Engineer: How does a nanobody hold a helical surface that is greasy in some places, charged or polar in others, and offers few deep features? That is the problem posed by this target, a hemerythrin-like domain-containing protein from unclassified Betaproteobacteria. Here are the two chains, each numbered sequentially from its first residue, so antibody numbering schemes don't apply.

Target sequence: MAEFFWTDDLCTGSPLIDEDHRRLIAYVNALFEAMETAGPSDAMREAMSDLVQYTREHFGREEAEMERVRYVASLAHKSEHTNLMRQIVALKEMLESGGKINVPAVEAFLSEWLREHIVRSDSKLAAALERGARAV

Starting nanobody: EVQLVESGGGLVQAGGSLRLSCAASGFTIDGGLVYWYRQAPGKEREWVAAILTEDLTGYADSVKGRFTISRDNSKNTVYLQMNSLKPEDTAVYYCNVFTELDDGTTATYWGQGTQVTVSS

Computed backbone of the complex, before any changes:
């Protein structure tokens, strides 16, 4: 059974970002569970919709914080959000189309999707937010 | 210069088959999100098929079991194999690619479309 675990190396040091990431991981794991136990079902569709909605809210919160602190890499980070959002919406459309679900492939895709965002981009944003929080 | 070029459309009898190609130049199609869309006269453009990875593909209900999307990275090309064609499949078919550029930004590219006409 696949599960994406929170590990200390995912911690950015920003309470806002770290709480959102923990919840995002929980939504991804809920989808993994639904696919493995229920297959194509209302439970899976609900879990997928919840993940998409939470992802949208999480990216919105990050973008608001980037604007507040005038984050230098704001354009590139927003573009990453657009790419990741497009990918997760595409996955939702594929799962809702019915038919057979390649569960291991979905799990591998979402694990990499999470890791790319958390590891690659949000550490730099978190550092910028912490500098802003300490500034007088 | 970035281009997407669709080909393989044409006139075919109901029950027949066509294979559409979407060839990319100026960027690598591997790792990109690729859609096929279609637009019939007087209708809104609708998605037909999508490929996220070789193992993750999706299809509209109207084409499931008849159409297959695939990617050949060695030719930088995505294909749509269309079997058991119906008059209702008559449309202009468009390839759409969503990809990340070298500078970390994203881009969306559209081809010009290829006409598919299925006669009864």
């Amino acid at each position: 059974m696949a599960e994406f675990f929170w590990t200390d190396d995912l911690c950015t040091g920003s309470p806002l970002i770290d709480e959102d990431h923990r919840r995002l991981i929980a939504y991804v794991n809920a989808l993994f569970e639904a696919m493995e136990t229920a297959g194509p079902s209302d439970a899976m569709r609900e879990a997928m919709s919840d993940l998409v909605q939470y992802t949208r809210e999480h990216f919105g919160r990050e973008e608001a914080e980037m604007e507040r602190v005038r984050y230098v890499a704001s354009l590139a980070h927003k573009s990453e959000h657009t790419n990741l959002m497009r990918q997760i919406v595409a996955l939702k459309e594929m799962l809702e189309s019915g038919g057979k679900i390649n569960v291991p492939a979905v799990e591998a895709f979402l694990s990499e999707w999470l890791r790319e965002h958390i590891v690659r981009s949000d550490s730099k944003l978190a550092a910028a937010l912490e500098r802003g929080a300490r500034a007088v | 210069e970035v281009q997407l070029v669709e080909s393989g459309g044409g006139l075919v009898q109901a029950g027949g088959s066509l294979r559409l190609s979407c060839a990319a130049s100026g960027f690598t199609i591997d790792g990109g999100l690729v859609y096929w869309y279609r637009q019939a006269p007087g209708k809104e453009r609708e998605w037909v098929a999508a490929i996220l990875t070789e193992d993750l593909t999706g299809y509209a209900d109207s084409v499931k079991g008849r159409f297959t999307i695939s990617r050949d990275n060695s030719k930088n090309t995505v294909y749509l194999q269309m079997n058991s064609l119906k008059p209702e499949d008559t449309a202009v078919y468009y390839c759409n690619v969503f990809t990340e550029l070298d500078d970390g930004t994203t881009a969306t590219y559209w081809g010009q479309g290829t006409q598919v006409t299925v006669s009864s």

Analyst: The target's side of the modelled interface has nonpolar helix residues such as L75, A90, L91, M94, V106 and F109. Among them sit charged R86 and E93 and polar N83 and Q87, with a loop at S97 to N102 alongside. On the binder, L33 in CDR1 lies against R86 and A90, while L52 and L56 in CDR2 cover M94, A105, V106 and F109. F98 and T106 in CDR3 reach T82, N83, R86 and S79. The K64 side chain hydrogen-bonds to the backbone of S97, and the backbone of D55 bonds to N102. Nothing here was measured in a lab: the structures are predicted, and each effect is called from a structure prediction model's own score for the interface.

Engineer: Take Y35D in CDR1 together with L56I in CDR2. One swaps an aromatic ring for a negative charge; the other only reshapes a greasy side chain. What happens?

Analyst: Predicted binding is essentially unchanged, so the working design stays as it is. Y35 only grazes R86, A90 and E93, whereas D35 forms a salt bridge with R86. I56 keeps L56's contacts with A105, V106 and F109. Perhaps the new charge pairing offsets the loss of the ring, but the pair of changes doesn't separate the two effects.

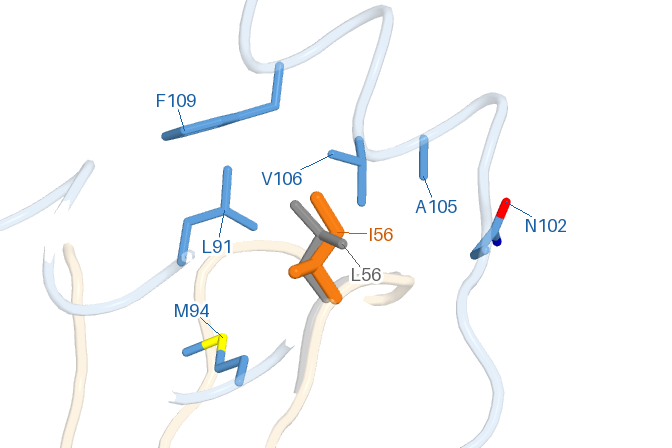
Close-up of L56I near target residues A105, V106 and F109, with the old side chain in gray, the new one in orange and the target in blue. The close-ups each come from a single predicted structure, whose polar contacts are dashed; only those that persist from model to model count as bonds in the text.

Engineer: Next, L33Q in CDR1 with Y59L in CDR2. A greasy residue becomes polar, and a polar aromatic becomes greasy.

Analyst: Predicted affinity is far lower, and the variant is dropped. L33 rests on R86 and A90, and Y59 lightly meets S97; with both changed, the model no longer settles on a reliable binding arrangement. A polar amide probably suits the L33 spot less well than a nonpolar side chain, though Y59L may share the blame.

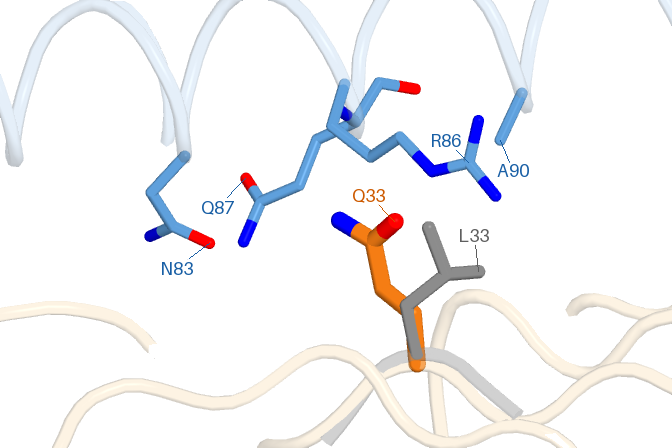
Close-up of L33Q beside target residues R86 and A90, with the variant laid onto the earlier design's pose.

Engineer: What about a single change in CDR3, E100P? It removes a negative charge and puts in a compact, rigid residue.

Analyst: Predicted binding is improved, and this variant becomes the working design. E100 makes only slight contact with N83, while P100 sits firmly against it. N83 is uncharged, so the glutamate's charge probably gained little there. With only one change made, the gain belongs to E100P.

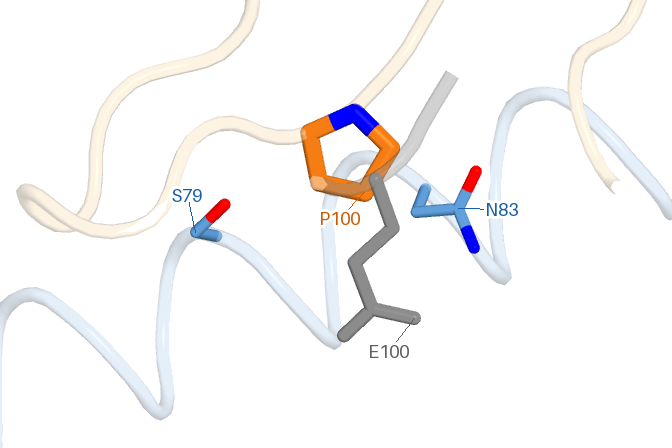
Close-up of E100P beside target residues S79 and N83.

Engineer: Now two changes in CDR2: L52M, one flexible greasy side chain for another, and G58W, the smallest residue for the largest.

Analyst: Predicted binding is much weaker, so the working design keeps L52 and G58. L52 packs against Q87, M94 and F109, and G58 lightly meets M94. The variant has no trustworthy pose from which to read new contacts. Tryptophan's bulk is a plausible cause, but this pair alone can't tell us which change does the harm.

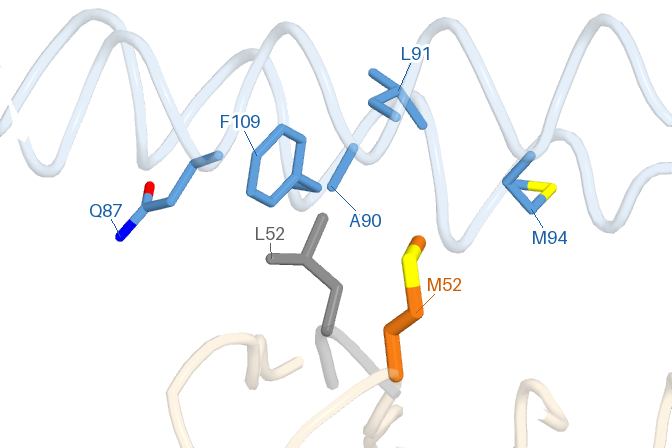
Close-up of L52M among target residues Q87, M94 and F109.

Engineer: Keep L52, then, and combine G58W with T53N, a modest polar swap in the same loop.

Analyst: This variant also falls far behind in predicted affinity and isn't carried forward. T53 makes light contact with F109, as G58 does with M94, and the model again finds no dependable placement. G58W is now common to two failures, which makes its size a stronger suspect without proving the point.

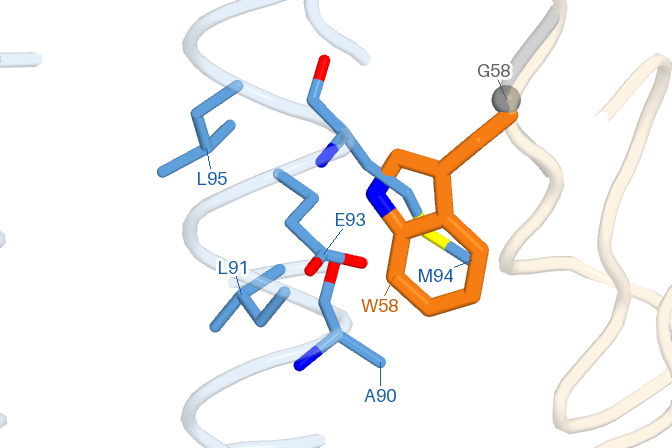
Close-up of G58W near target residues L91, E93 and M94, with the variant laid onto the earlier design's pose.

Engineer: And L52M without the tryptophan, paired with T106V in CDR3? Valine has nearly threonine's size but no hydroxyl.

Analyst: Predicted binding is again far weaker, and the working design stands. L52 holds its place against Q87, M94 and F109, and T106 packs on T82; the variant's own contacts can't be read with confidence. Methionine is also nonpolar, so the contacts don't explain the size of the drop.

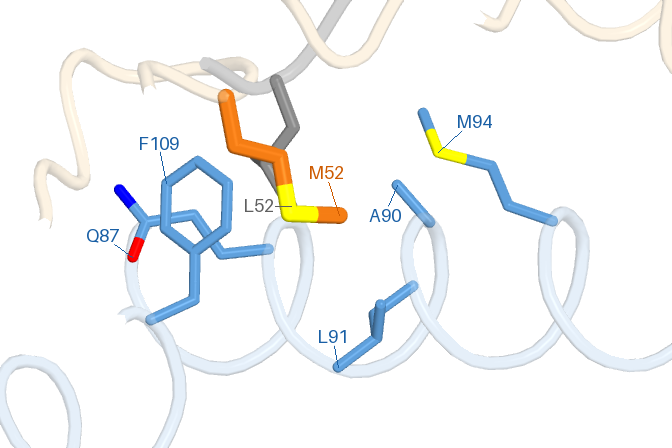
Close-up of L52M among target residues Q87, M94 and F109.

Engineer: Then pair T106V with G58W instead.

Analyst: Predicted affinity is much lower, and the variant is set aside. The starting contacts are the familiar ones, G58 touching M94 and T106 against T82, and no convincing complex replaces them. Crowding by the tryptophan would fit, but T106V is still untested apart from a suspect partner.

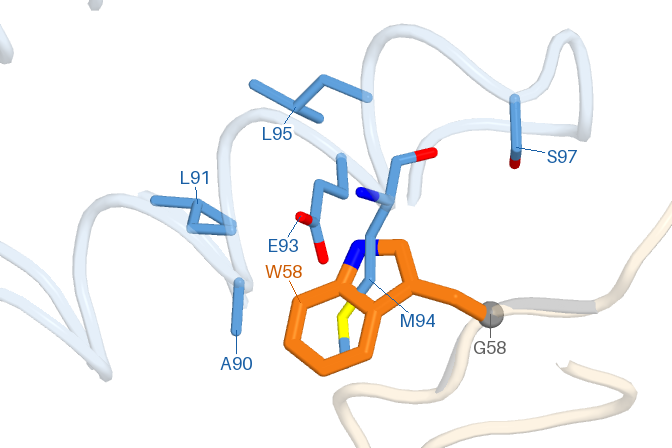
Close-up of G58W near target residues E93, M94 and S97, with the variant laid onto the earlier design's pose.

Engineer: Let's put aromatics on two neighbors in CDR2: I51W and L52F.

Analyst: The prediction is far worse binding, so both original residues stay. I51 has only a light contact with M94, while L52 is packed on Q87, M94 and F109. The model can't place the variant confidently. Two larger side chains may be more than this area accommodates, but the result doesn't divide the cost between them.

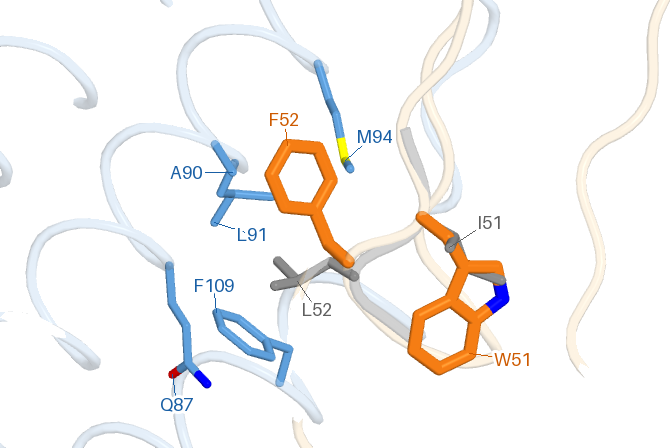
Close-up of L52F and I51W around target residues Q87, M94 and F109, with the variant laid onto the earlier design's pose.

Engineer: Go smaller at that position, then: L52V, with D103E in CDR3, which keeps the negative charge on a longer side chain.

Analyst: Predicted binding is reduced, again by a wide margin, and the working design doesn't move. L52 has its contacts with Q87, M94 and F109 to lose; D103 merely brushes L75. No reliable pose emerges for the variant. Valine is shorter and may fill the space less well, though D103E could contribute.

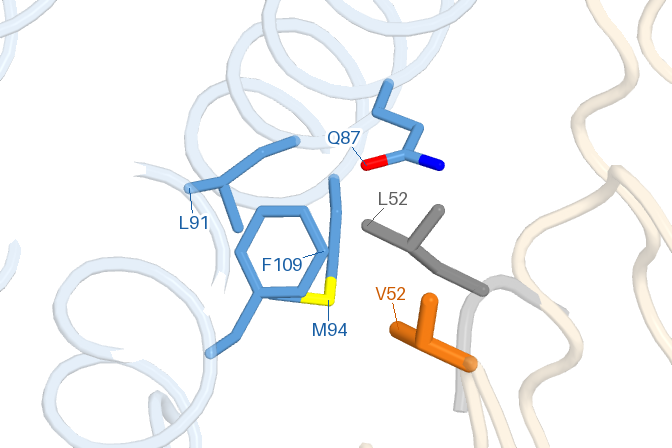
Close-up of L52V near target residues Q87, M94 and F109.

Engineer: Try G58R in CDR2 with F98Y in CDR3. The first adds a long positive charge, the second a single hydroxyl on an aromatic ring.

Analyst: Much weaker predicted binding, and neither change is kept. G58 lies lightly against M94, and F98 packs on T82 and R86; the variant's arrangement is too uncertain to compare. Arginine brings both bulk and charge next to a nonpolar methionine, a likely difficulty. Whether F98 tolerates a hydroxyl stays open.

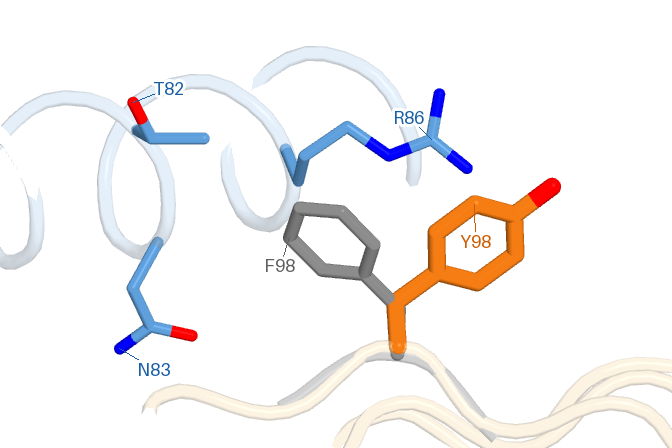
Close-up of F98Y beside target residues T82, N83 and R86, with the variant laid onto the earlier design's pose.

Engineer: What if G58 becomes phenylalanine, which is bulky but uncharged? G58F comes with D55E, one acidic residue for a longer one.

Analyst: Predicted affinity drops sharply, so the variant goes no further. D55 is in slight contact with N102 and A105, and G58 with M94, but the changed complex isn't modelled with confidence. As with the other G58 variants, added bulk is a reasonable suspect, and D55E can't be cleared.

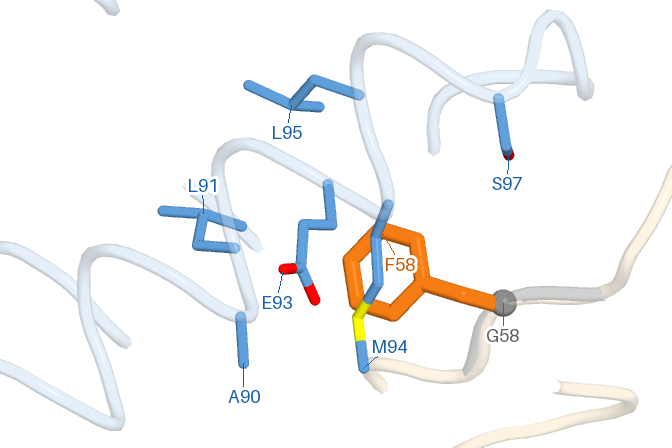
Close-up of G58F near target residues E93, M94 and S97, with the variant laid onto the earlier design's pose.

Engineer: Return to L56, now as an aromatic: L56F, plus T105S in CDR3, which trims a methyl group.

Analyst: Predicted binding is far weaker, and the working design is retained. L56 packs among L91, A105, V106 and F109, while T105 uses its backbone to hydrogen-bond to S79. The variant gives no pose worth interpreting. Phenylalanine may be too large where isoleucine was accommodated, but T105S changed at the same time.

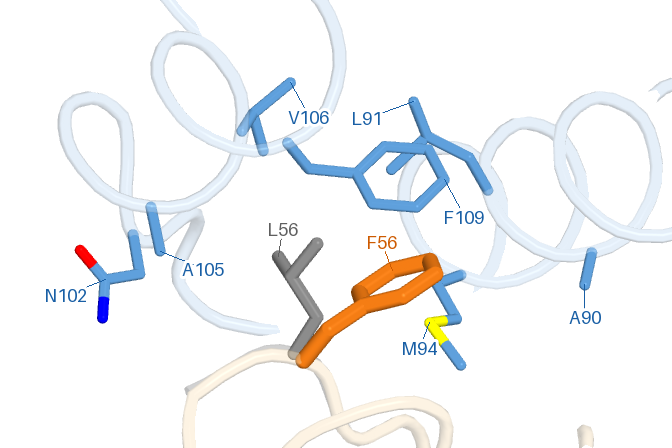
Close-up of L56F among target residues L91, A105, V106 and F109, with the variant laid onto the earlier design's pose.

Engineer: Next, T57V in CDR2 and G104T in CDR3. One loses a hydroxyl; the other gains a small side chain where there was none.

Analyst: Predicted binding is stronger, and the variant becomes the working design. V57 touches M94 as lightly as T57 did. At the other position, G104 only skims L75, A76 and S79, whereas T104 packs on L75 and A76. The added methyl group probably helps against those nonpolar residues, though the gain was scored for the pair.

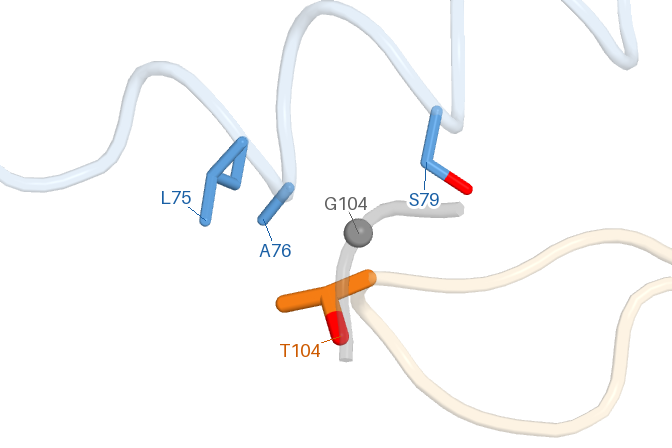
Close-up of G104T beside target residues L75, A76 and S79.

Engineer: T53N and T106V have each appeared with other partners. What happens when they are combined?

Analyst: Predicted affinity is higher, and both changes are carried forward. N53 keeps the same slight contact with F109, while V106 packs on T82 and N83, which T106 only grazed. A nonpolar side chain may suit that contact better, but the pair shares the credit. The result also shifts suspicion for the earlier failures toward their partners, G58W and L52M, although the working design has changed since then.

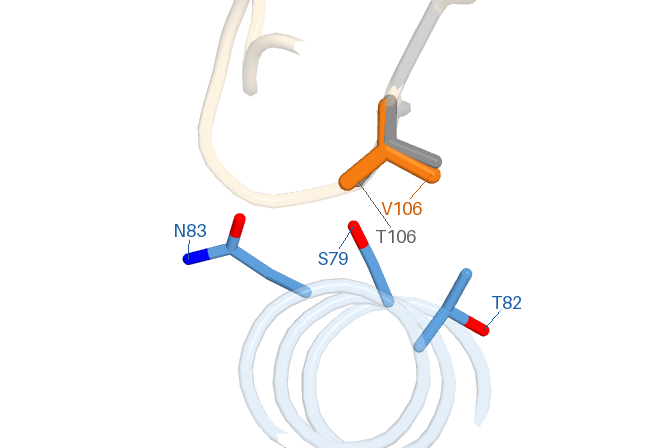
Close-up of T106V beside target residues S79, T82 and N83.

Engineer: Now Y35A in CDR1, which removes nearly the whole side chain, with T104N, which makes the recently introduced residue more polar.

Analyst: Predicted binding is much weaker, so Y35 and T104 remain. In the working design Y35 packs on R86 and A90 and hydrogen-bonds to E93, while T104 lies on L75 and A76. The variant has no well-supported pose. Alanine offers neither the ring nor a polar group, a likely loss, but T104N may matter too.

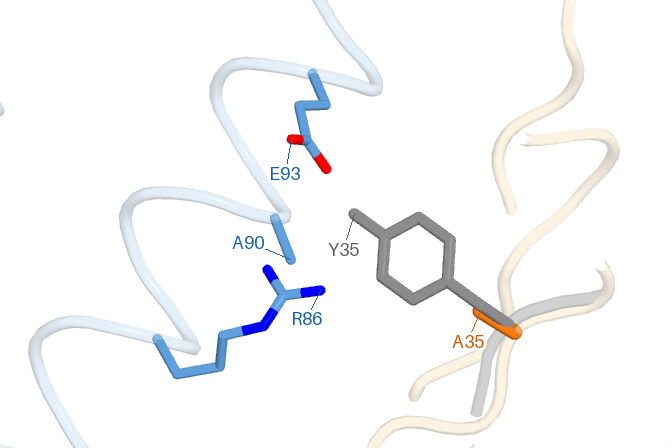
Close-up of Y35A beside target residues R86, A90 and E93, with the variant laid onto the earlier design's pose.

Engineer: And G58W once more, this time with T104G, which restores the original glycine in CDR3?

Analyst: Predicted affinity is far lower, and the working design is unchanged. T104G gives up a side chain that packs on L75 and A76, and G58 again starts from a light touch on M94. The pose is unreliable. Since glycine at 104 was present in earlier, confidently modelled designs, the tryptophan is the likelier main problem.

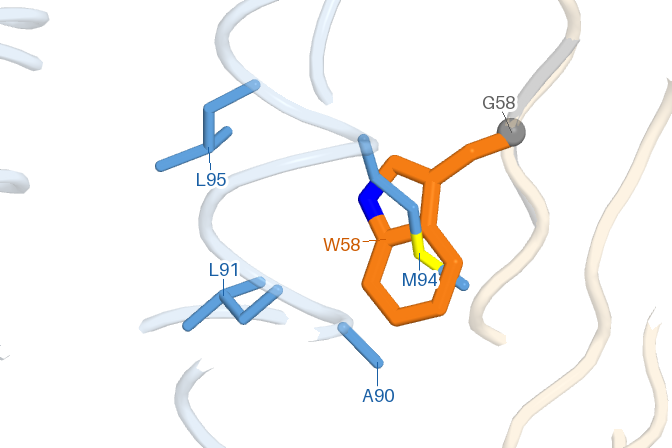
Close-up of G58W near target residues A90, L91 and M94, with the variant laid onto the earlier design's pose.

Engineer: Which design does that leave as the best overall?

Analyst: The one carrying T53N, T57V, E100P, G104T and T106V. Its predicted binding is far stronger than the starting design's, with moderate confidence in the modelled interface. Whether it really binds is unknown.

Best design: EVQLVESGGGLVQAGGSLRLSCAASGFTIDGGLVYWYRQAPGKEREWVAAILNEDLVGYADSVKGRFTISRDNSKNTVYLQMNSLKPEDTAVYYCNVFTPLDDTTVATYWGQGTQVTVSS

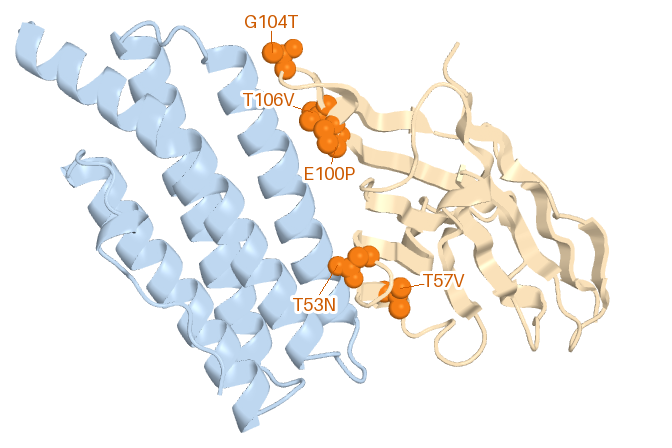
The whole final complex, with the target in pale blue, the binder in pale orange and the side chains that differ from the start as orange spheres.

Engineer: So what does this target want from a binder?

Analyst: The predictions favor a nonpolar core from CDR2. L52 sits against Q87, A90, L91, M94 and F109, and methionine, phenylalanine and valine there all came with large losses, so leucine is the safe choice, even though every one of those variants carried a second change. At 56, which faces A105, V106 and F109, leucine or isoleucine looks acceptable; phenylalanine is doubtful.

Engineer: And around R86?

Analyst: Keep L33 nonpolar and F98 aromatic, as the predictions favor, though their replacements were only tested in pairs. Position 35 seems to want a side chain that can engage R86 or E93: tyrosine does, aspartate held level, and alanine appeared in a failure.

Engineer: What about CDR3 and the edges?

Analyst: Small, mostly nonpolar side chains fare best: P100 on N83, T104 on L75 and A76, and V106 on T82 and N83. Only the proline's benefit is isolated. At the edges, it seems sensible to preserve K64's side-chain hydrogen bond to the backbone of S97 and G98, and the backbone bonds from D55 to N102, Y59 to S97 and T105 to S79. K64 was never varied, so its importance is inferred from contacts alone.

Engineer: And what should be avoided?

Analyst: Above all, bulk at G58, beside M94. Tryptophan, arginine and phenylalanine there all accompanied steep predicted losses, and tryptophan did so with four different partners. Smaller replacements weren't tried, so the predictions favor leaving that glycine alone.